# Mutations in a minibinder against a PadR family regulator

The binder covers a surface formed by helices, strands and loops, where aromatic side chains and prolines lie among lysines and an arginine. This surface belongs to the target, a PadR family transcriptional regulator from Bacillaceae, and the 65-residue minibinder meets it with its first two helices.

Target sequence: MENSNDKFVNQLKKGLFELCILLILKKKDTYGYEINKRLNDLPLFGVSEGAIYPVLKRLVSYDYVNTYWVENEVGPARKYYSITKLGESLIDERMETFQLLFHSVSILKKECES

Starting binder sequence: DEDEEEKEKLKAMAEDLLNELIEAIKEGDYEEAAQALKQLIRIIRQDPELAEEVGERLARFFAEQ

The two are predicted to dock like this:
């Protein structure tokens, strides 16, 4: 069952989902399963196992992320994702926007405290 | 146990490749789909139980289209 706070959280994280994925990839290149695992370790960002793959495809289509296949010595290849310079610029833009939004809300809240 | 850890790694890898396959099909990227399928088959050819699980998920995906 979804309550009113869960709905609020879901609305907020829709706008931040791509940002979190880009931040994970800025730290190191990795594959979809590992990205999903990392998101599920974060507070509030849990997702179903397949939910991130459409988002990853979208990031690739806009050139924020590249892909390459990595061969194991004796095992099957995996598809790795890598952030581009354009993707890094998107992180900076989205972080600044998020901070300005938080600041705006904080101004209004402080007006209630005088 | 090393055997249990290895089975879990292979299962996780198959899950990743299956999701890549399904998403590539949905996007009409059949070159990527073929690559994901090729790698997935390398895992499941040697594991009949995992092959059955993968087959069931693919059947469900296609029934939902």
């Amino acid at each position: 069952m979804e309550n009113s706070n869960d709905k609020f959280v879901n609305q907020l994280k829709k706008g931040l989902f791509e940002l979190c994925i880009l931040l994970i990839l800025k730290k190191k290149d990795t594959y979809g399963y590992e990205i999903n695992k990392r998101l599920n370790d974060l507070p509030l960002f849990g997702v179903s196992e397949g939910a991130i793959y459409p988002v990853l495809k979208r990031l690739v289509s806009y050139d924020y992320v590249n892909t390459y296949w990595v061969e194991n010595e004796v095992g099957p290849a995996r598809k790795y994702y890598s952030i581009t310079k354009l993707g890094e610029s998107l992180i900076d833009e989205r972080m600044e926007t998020f901070q300005l939004l938080f600041h705006s809300v904080s101004i209004l809240k402080k007006e209630c405290e005088s | 146990d090393e055997d249990e850890e290895e089975k879990e790694k292979l299962k996780a890898m198959a899950e990743d490749l299956l999701n890549e396959l399904i998403e590539a099909i949905k996007e009409g990227d059949y070159e990527e789909a073929a690559q994901a399928l090729k790698q997935l088959i390398r895992i499941i050819r040697q594991d009949p139980e995992l092959a059955e699980e993968v087959g069931e998920r693919l059947a469900r995906f296609f029934a939902e289209q």

All structures and binding changes are computed rather than measured, and reflect how a predictive model judges each variant's interface. Each design is made from, and compared with, the best design so far.

## Glu23 to Gln

Binder Glu23, in helix 1, rests against target Tyr53, Pro54 and Lys57. According to the prediction, Gln makes the binder no better or worse at holding the target, and it is not kept. Gln retains the two ring contacts but loses the lysine, suggesting that the charge here contributes little.

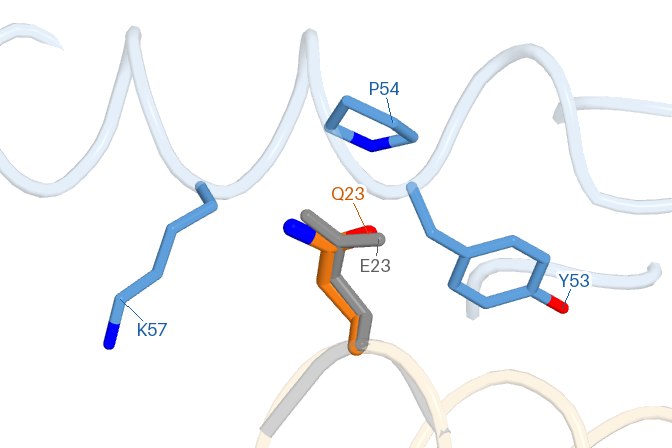
Glu23 to Gln, with the old side chain in gray, the new one in orange, and target Tyr53, Pro54 and Lys57 in blue. These views use one predicted model apiece and draw its polar contacts as dashes; a bond that most other predictions lack is treated as absent in the text.

## Gln35 to Met

Binder Gln35, in helix 2, lies on target Trp69. The Met variant is predicted to bind more strongly than the starting design and is carried forward. Met touches the same tryptophan, and binder Glu15 gains contact with target Glu49. A nonpolar thioether probably suits the indole ring better than an amide does.

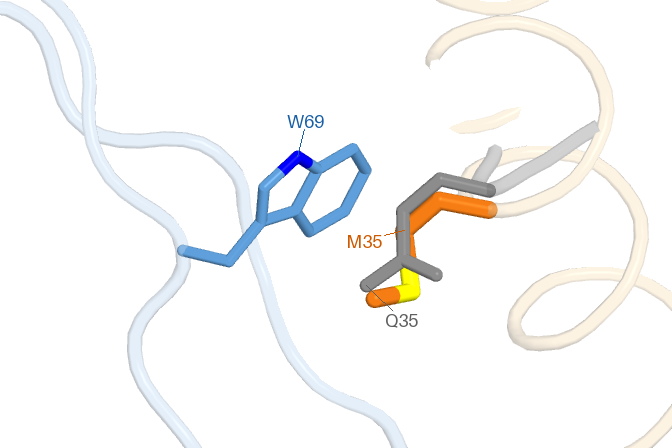
Gln35 to Met beside target Trp69.

## Glu20 to Tyr and Ile43 to Tyr

Binder Glu20, in helix 1, contacts target Tyr53, pairs with target Lys79 and hydrogen-bonds to target Tyr81. Binder Ile43, in helix 2, touches target Pro76. If both become Tyr, the binder is expected to bind far less strongly, so the pair is dropped. The model cannot place this binder reliably. Crowding by the rings is plausible, but neither can be singled out.

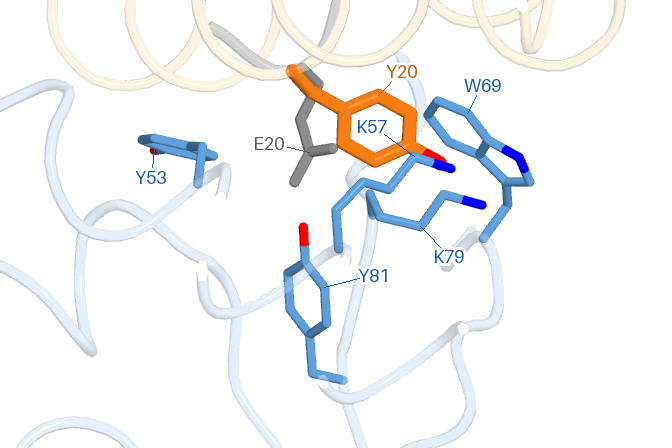
Glu20 to Tyr among target Tyr53, Lys57, Trp69, Lys79 and Tyr81.

## Glu32 to Asp

Binder Glu32, in helix 2, hydrogen-bonds to target Trp69 and forms a salt bridge with target Lys79. Introducing Asp is predicted to tighten binding, and it is kept alongside Met35. Asp preserves both interactions and also packs against the lysine, so the shorter side chain may hold its charge in a better position.

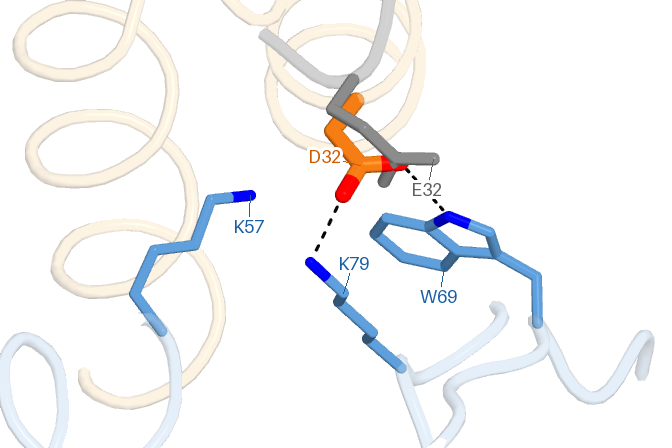
Glu32 to Asp near target Lys57, Trp69 and Lys79.

## Glu20 to Ile and Gln46 to Ala

Binder Glu20 sits among target Tyr53, Lys79 and Tyr81, while binder Gln46, in helix 2, grazes target Val74. With Ile and Ala in their places, the modelled interaction is about as strong, and the pair is not retained. Ile20 touches target Tyr53 and Lys79 without the former polar bonds, and Ala46 makes no lasting contact. Binder Asp16 gains packing against target Tyr53 as binder Asp32 loses it against target Lys79, so gains and losses may cancel.

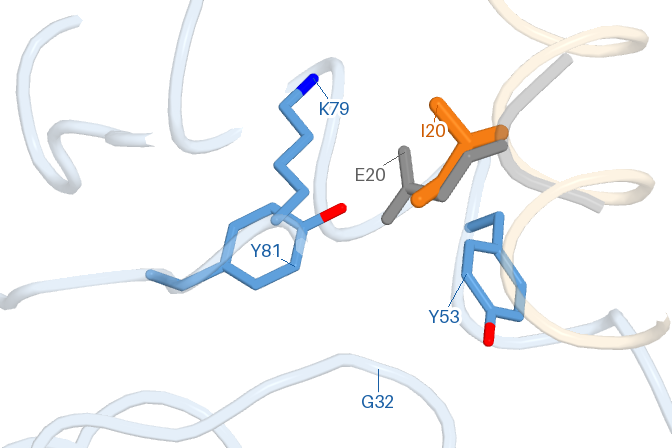
Glu20 to Ile among target Gly32, Tyr53, Lys79 and Tyr81.

## Lys9 to Gln and Glu23 to Asp

In helix 1, binder Lys9 brushes target Arg78, and binder Glu23 spans target Tyr53, Pro54 and Lys57. With both mutations, the predicted complex seems much more loosely bound, and they are discarded. Gln9 remains marginal, Asp23 reaches only the lysine, and binder Asp32 no longer packs against target Lys79. The shorter reach of Asp23 is a possible cause, although it is not tested alone.

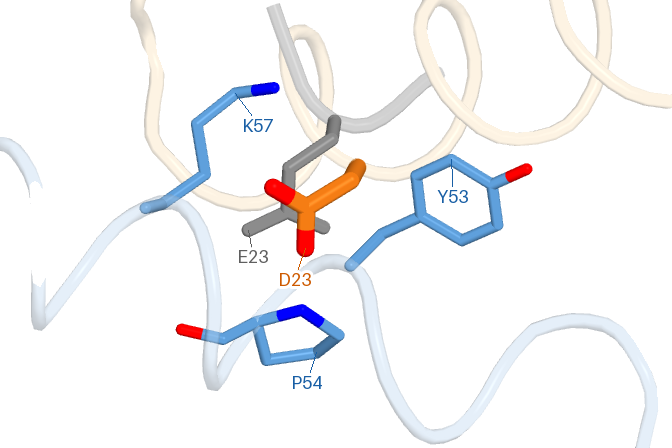
Glu23 to Asp beside target Tyr53, Pro54 and Lys57.

## Ala12 to Asn and Met13 to Gln

In helix 1, binder Ala12 touches target Tyr33, and binder Met13 lies against target Pro76 and Arg78. The prediction is that these mutations make the binder worse at holding the target, and neither is kept. The contacts persist, and Asn12 adds a hydrogen bond to the tyrosine. That bond may not repay the cost of removing water from the new amides.

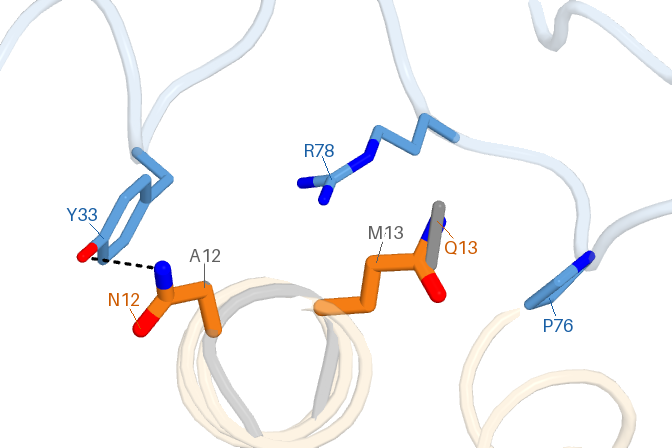
Ala12 to Asn and Met13 to Gln with target Tyr33, Pro76 and Arg78.

## Glu20 to Ile and Ile43 to Ala

Binder Glu20 contacts target Tyr53, Lys79 and Tyr81, and binder Ile43 rests on target Pro76. The double variant is computed to bind more strongly than the best design so far, and both mutations join Asp32 and Met35.

Ile20 packs against target Tyr53 and Lys79. Ala43 still touches the proline, now joined by binder Leu10 and Leu17, and binder Asp16 settles against target Tyr53. Binder Glu15 leaves target Tyr33, while binder Asp32 loses its hydrogen bond to target Trp69 and its packing against target Lys79. The smaller Ala may let the helices close around the proline, but the gain can be assigned only to the pair.

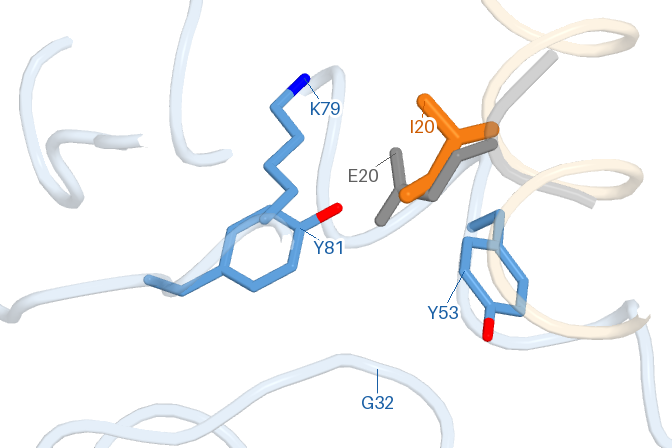
Glu20 to Ile with target Gly32, Tyr53, Lys79 and Tyr81.

## Ile20 to Phe

Binder Ile20 lies against target Tyr53 and Lys79. If it becomes Phe, the binder is predicted to bind far less strongly, so Ile stays. Phe also reaches target Trp69, and binder Asn19, Glu23 and Glu27 gain contacts. However, binder Asp16 loses its hydrogen bond and packing with target Tyr53, and binder Ala12 leaves target Tyr33. The bulky ring probably shifts helix 1.

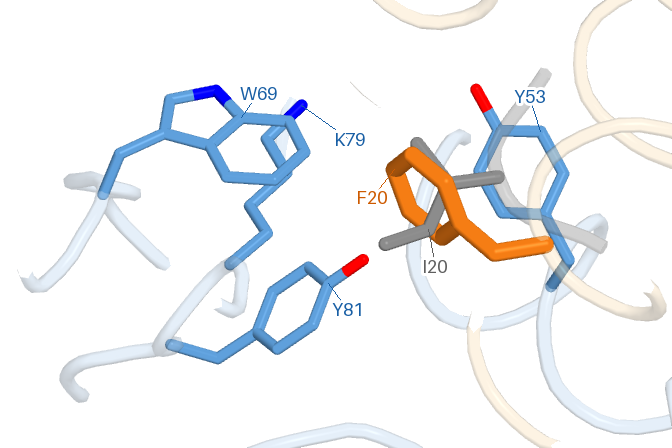
Ile20 to Phe among target Tyr53, Trp69, Lys79 and Tyr81.

## Ile20 to Met

Met now replaces binder Ile20 beside target Tyr53 and Lys79. This mutation is expected to make binding much weaker and is rejected. Met keeps both contacts, but binder Asp16 loses a salt bridge to target Arg78. The contacts hardly explain so large an effect; compact, branched Ile may fit better than a flexible chain that lacks the polar bonds of Glu.

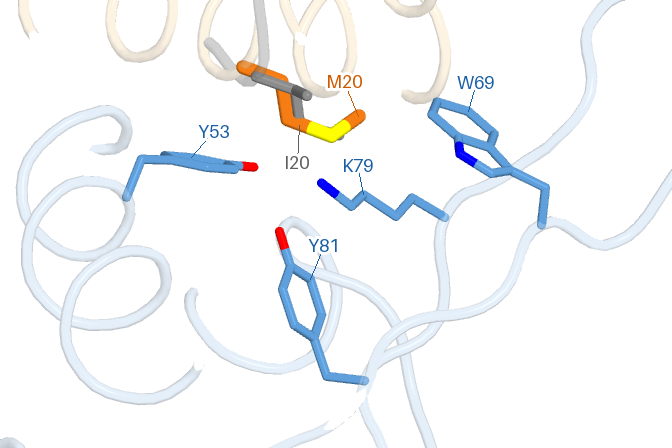
Ile20 to Met among target Tyr53, Trp69, Lys79 and Tyr81.

## Glu27 to Thr

Binder Glu27, in helix 1, touches target Lys57. The change to Thr leaves the computed interaction essentially undisturbed and is not adopted. Thr touches the same lysine, so a negative charge seems unnecessary here.

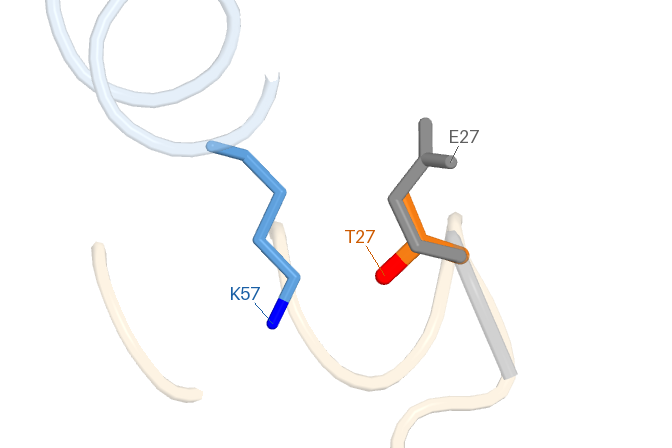
Glu27 to Thr beside target Lys57.

## Gln46 to Val

Binder Gln46 skims the target loop at Val74, Gly75 and Pro76. With Val, the modelled complex seems about as tightly bound, and Gln remains. Val only grazes the glycine, consistent with a peripheral position.

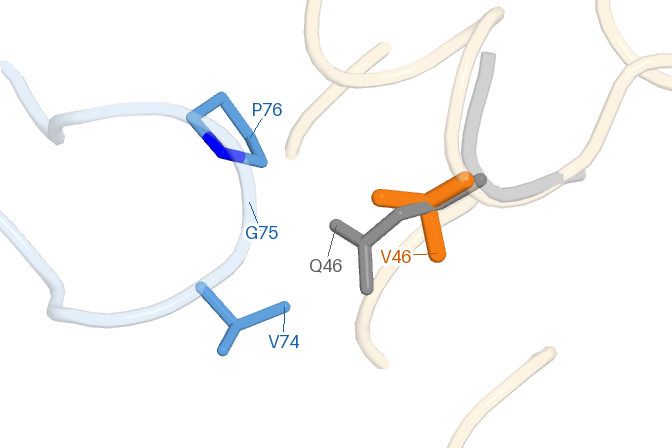
Gln46 to Val near target Val74, Gly75 and Pro76.

## Met13 to Gln

Binder Met13, against target Pro76 and Arg78, is now mutated alone. In the prediction, Gln leaves the binder no better or worse at holding the target, and Met stays. Both contacts survive, although binder Asp16 loses its salt bridge to the arginine. This tolerance points to Asn12 in the earlier paired loss, but the background has since changed.

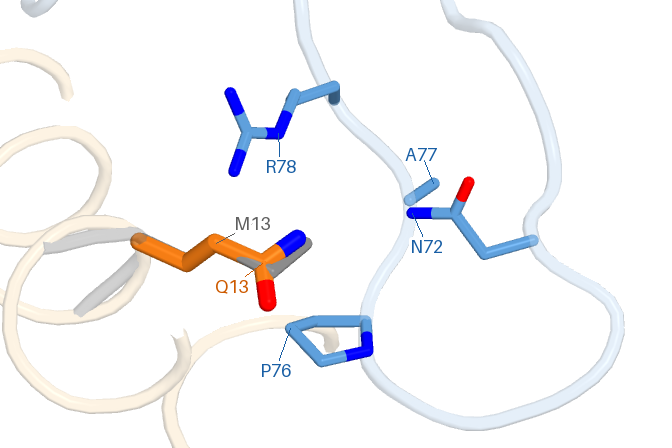
Met13 to Gln near target Asn72, Pro76, Ala77 and Arg78.

## Asp16 to Gln

Binder Asp16, in helix 1, hydrogen-bonds to the backbone of target Tyr33 and to target Tyr53, packs against both, and pairs with target Arg78. The Gln variant is predicted to bind far less strongly than the best design so far and is discarded. Gln keeps only the packing against target Tyr53, and binder Ala12 loses target Tyr33. The site probably needs a short carboxylate to make these hydrogen bonds.

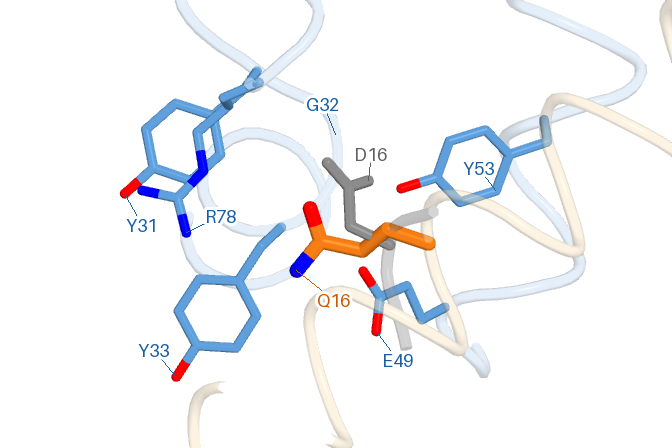
Asp16 to Gln with target Tyr33, Tyr53, Arg78 and their neighbors.

## Ala34 to Arg

Binder Ala34, in helix 2, has no persistent contact with the target. If it becomes Arg, the binder is expected to bind about as strongly, and Ala is retained. Arg finds no steady partner either, which likely explains the result.

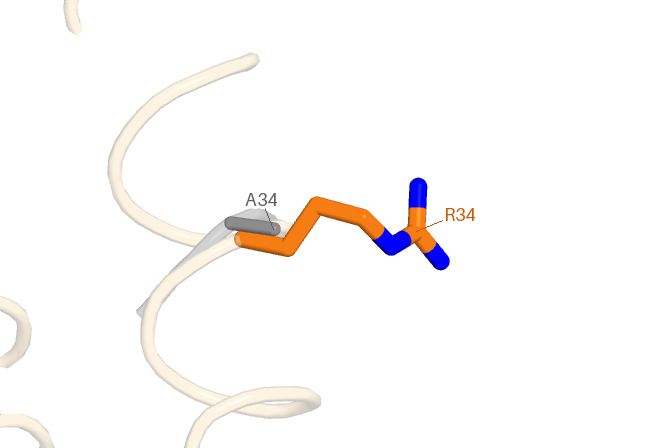
Ala34 to Arg, with no target residue close enough to draw.

## Glu15 to Asp

Binder Glu15, in helix 1, lies against the similarly charged target Glu49. Introducing Asp should make little difference to predicted binding, and it is not kept. Asp loses the packing but remains near that charge, so any repulsion probably persists. The salt bridge from binder Asp16 to target Arg78 also disappears, again suggesting that it is dispensable.

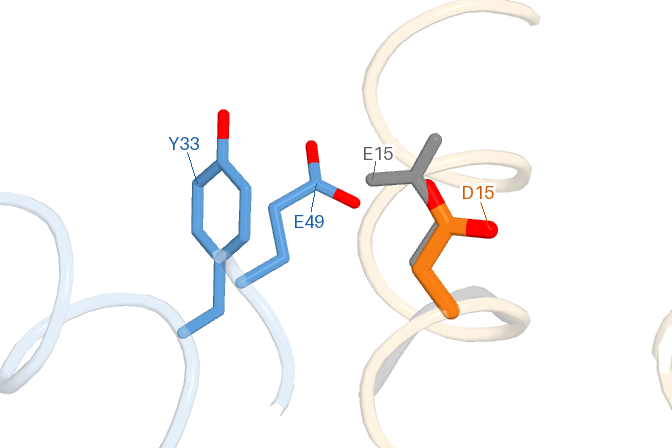
Glu15 to Asp near target Tyr33 and Glu49.

## Glu23 to Ile

Binder Glu23 still contacts target Tyr53, Pro54 and Lys57. Mutation to Ile leaves the modelled interaction largely undisturbed, and Glu stays. Ile keeps all these contacts, suggesting that covering this patch matters more than charge.

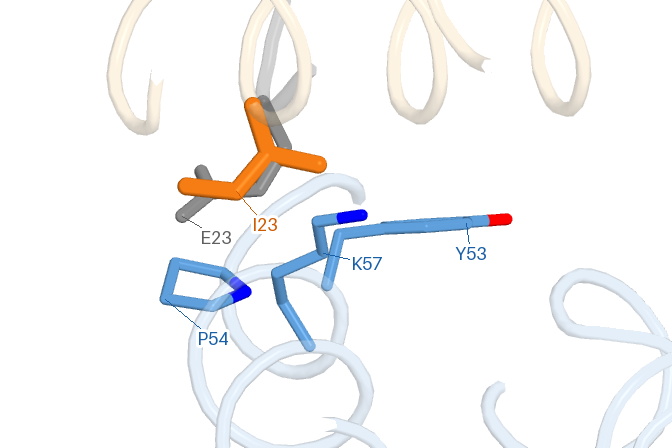
Glu23 to Ile beside target Tyr53, Pro54 and Lys57.

## Glu15 to Tyr

Tyr replaces binder Glu15, the acidic neighbor of target Glu49. With this mutation, the predicted complex seems about as tightly bound, and it is not carried forward. Tyr keeps the contact without the charge, which implies that the repulsion costs little.

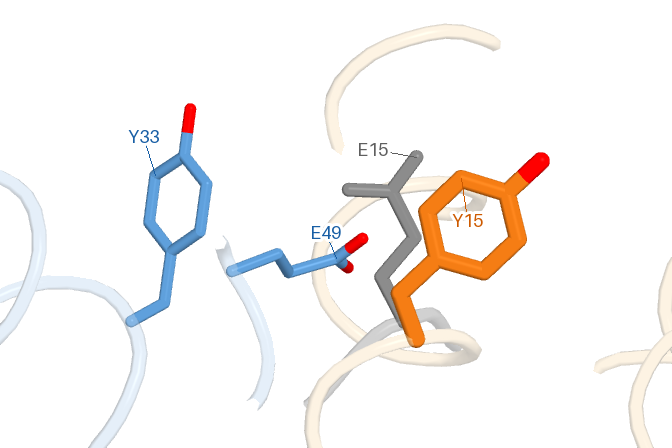
Glu15 to Tyr near target Tyr33 and Glu49.

## Glu20 to Ile, Glu32 to Asp, Gln35 to Met and Ile43 to Ala together

The best design overall carries these four mutations. It is predicted to bind far better than the starting design, and its interface is modelled with confidence.

Final binder sequence: DEDEEEKEKLKAMAEDLLNILIEAIKEGDYEDAAMALKQLIRAIRQDPELAEEVGERLARFFAEQ

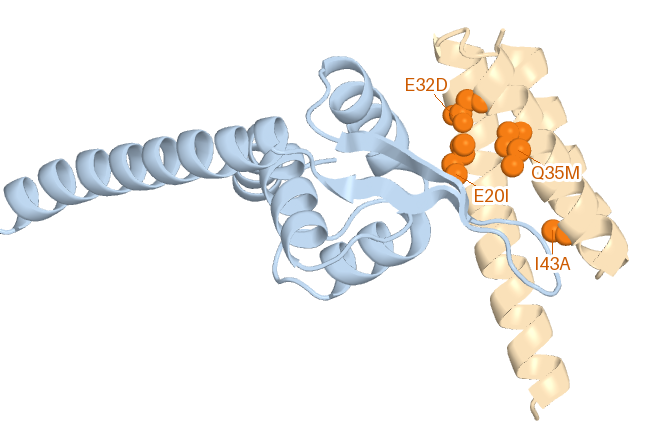
The final complex, with the target in pale blue, the binder in pale orange and the mutated side chains as orange spheres.

On binder helix 1, the predictions favor a short carboxylate at position 16, hydrogen-bonded to target Tyr33 and Tyr53, and compact Ile at position 20 against target Tyr53 and Lys79. On helix 2, they favor Asp32 paired with target Lys57 and Lys79, and nonpolar Met35 on target Trp69. Small Ala43, favored together with Ile20, shares target Pro76 with binder Leu10, Met13 and Leu17. Binder Gln39 and Arg42 hydrogen-bond to the backbone of that target loop, although neither is varied.

Binder positions 15, 27, 34 and 46 tolerate the mutations tried, and position 23 accepts Glu, Gln or Ile, all of which reach target Tyr53 and Pro54. The predictions disfavor Gln at binder position 16 and Phe or Met at position 20. On the weaker evidence of paired mutations, they also caution against Tyr at 20 or 43, Asp at 23 and Asn at 12.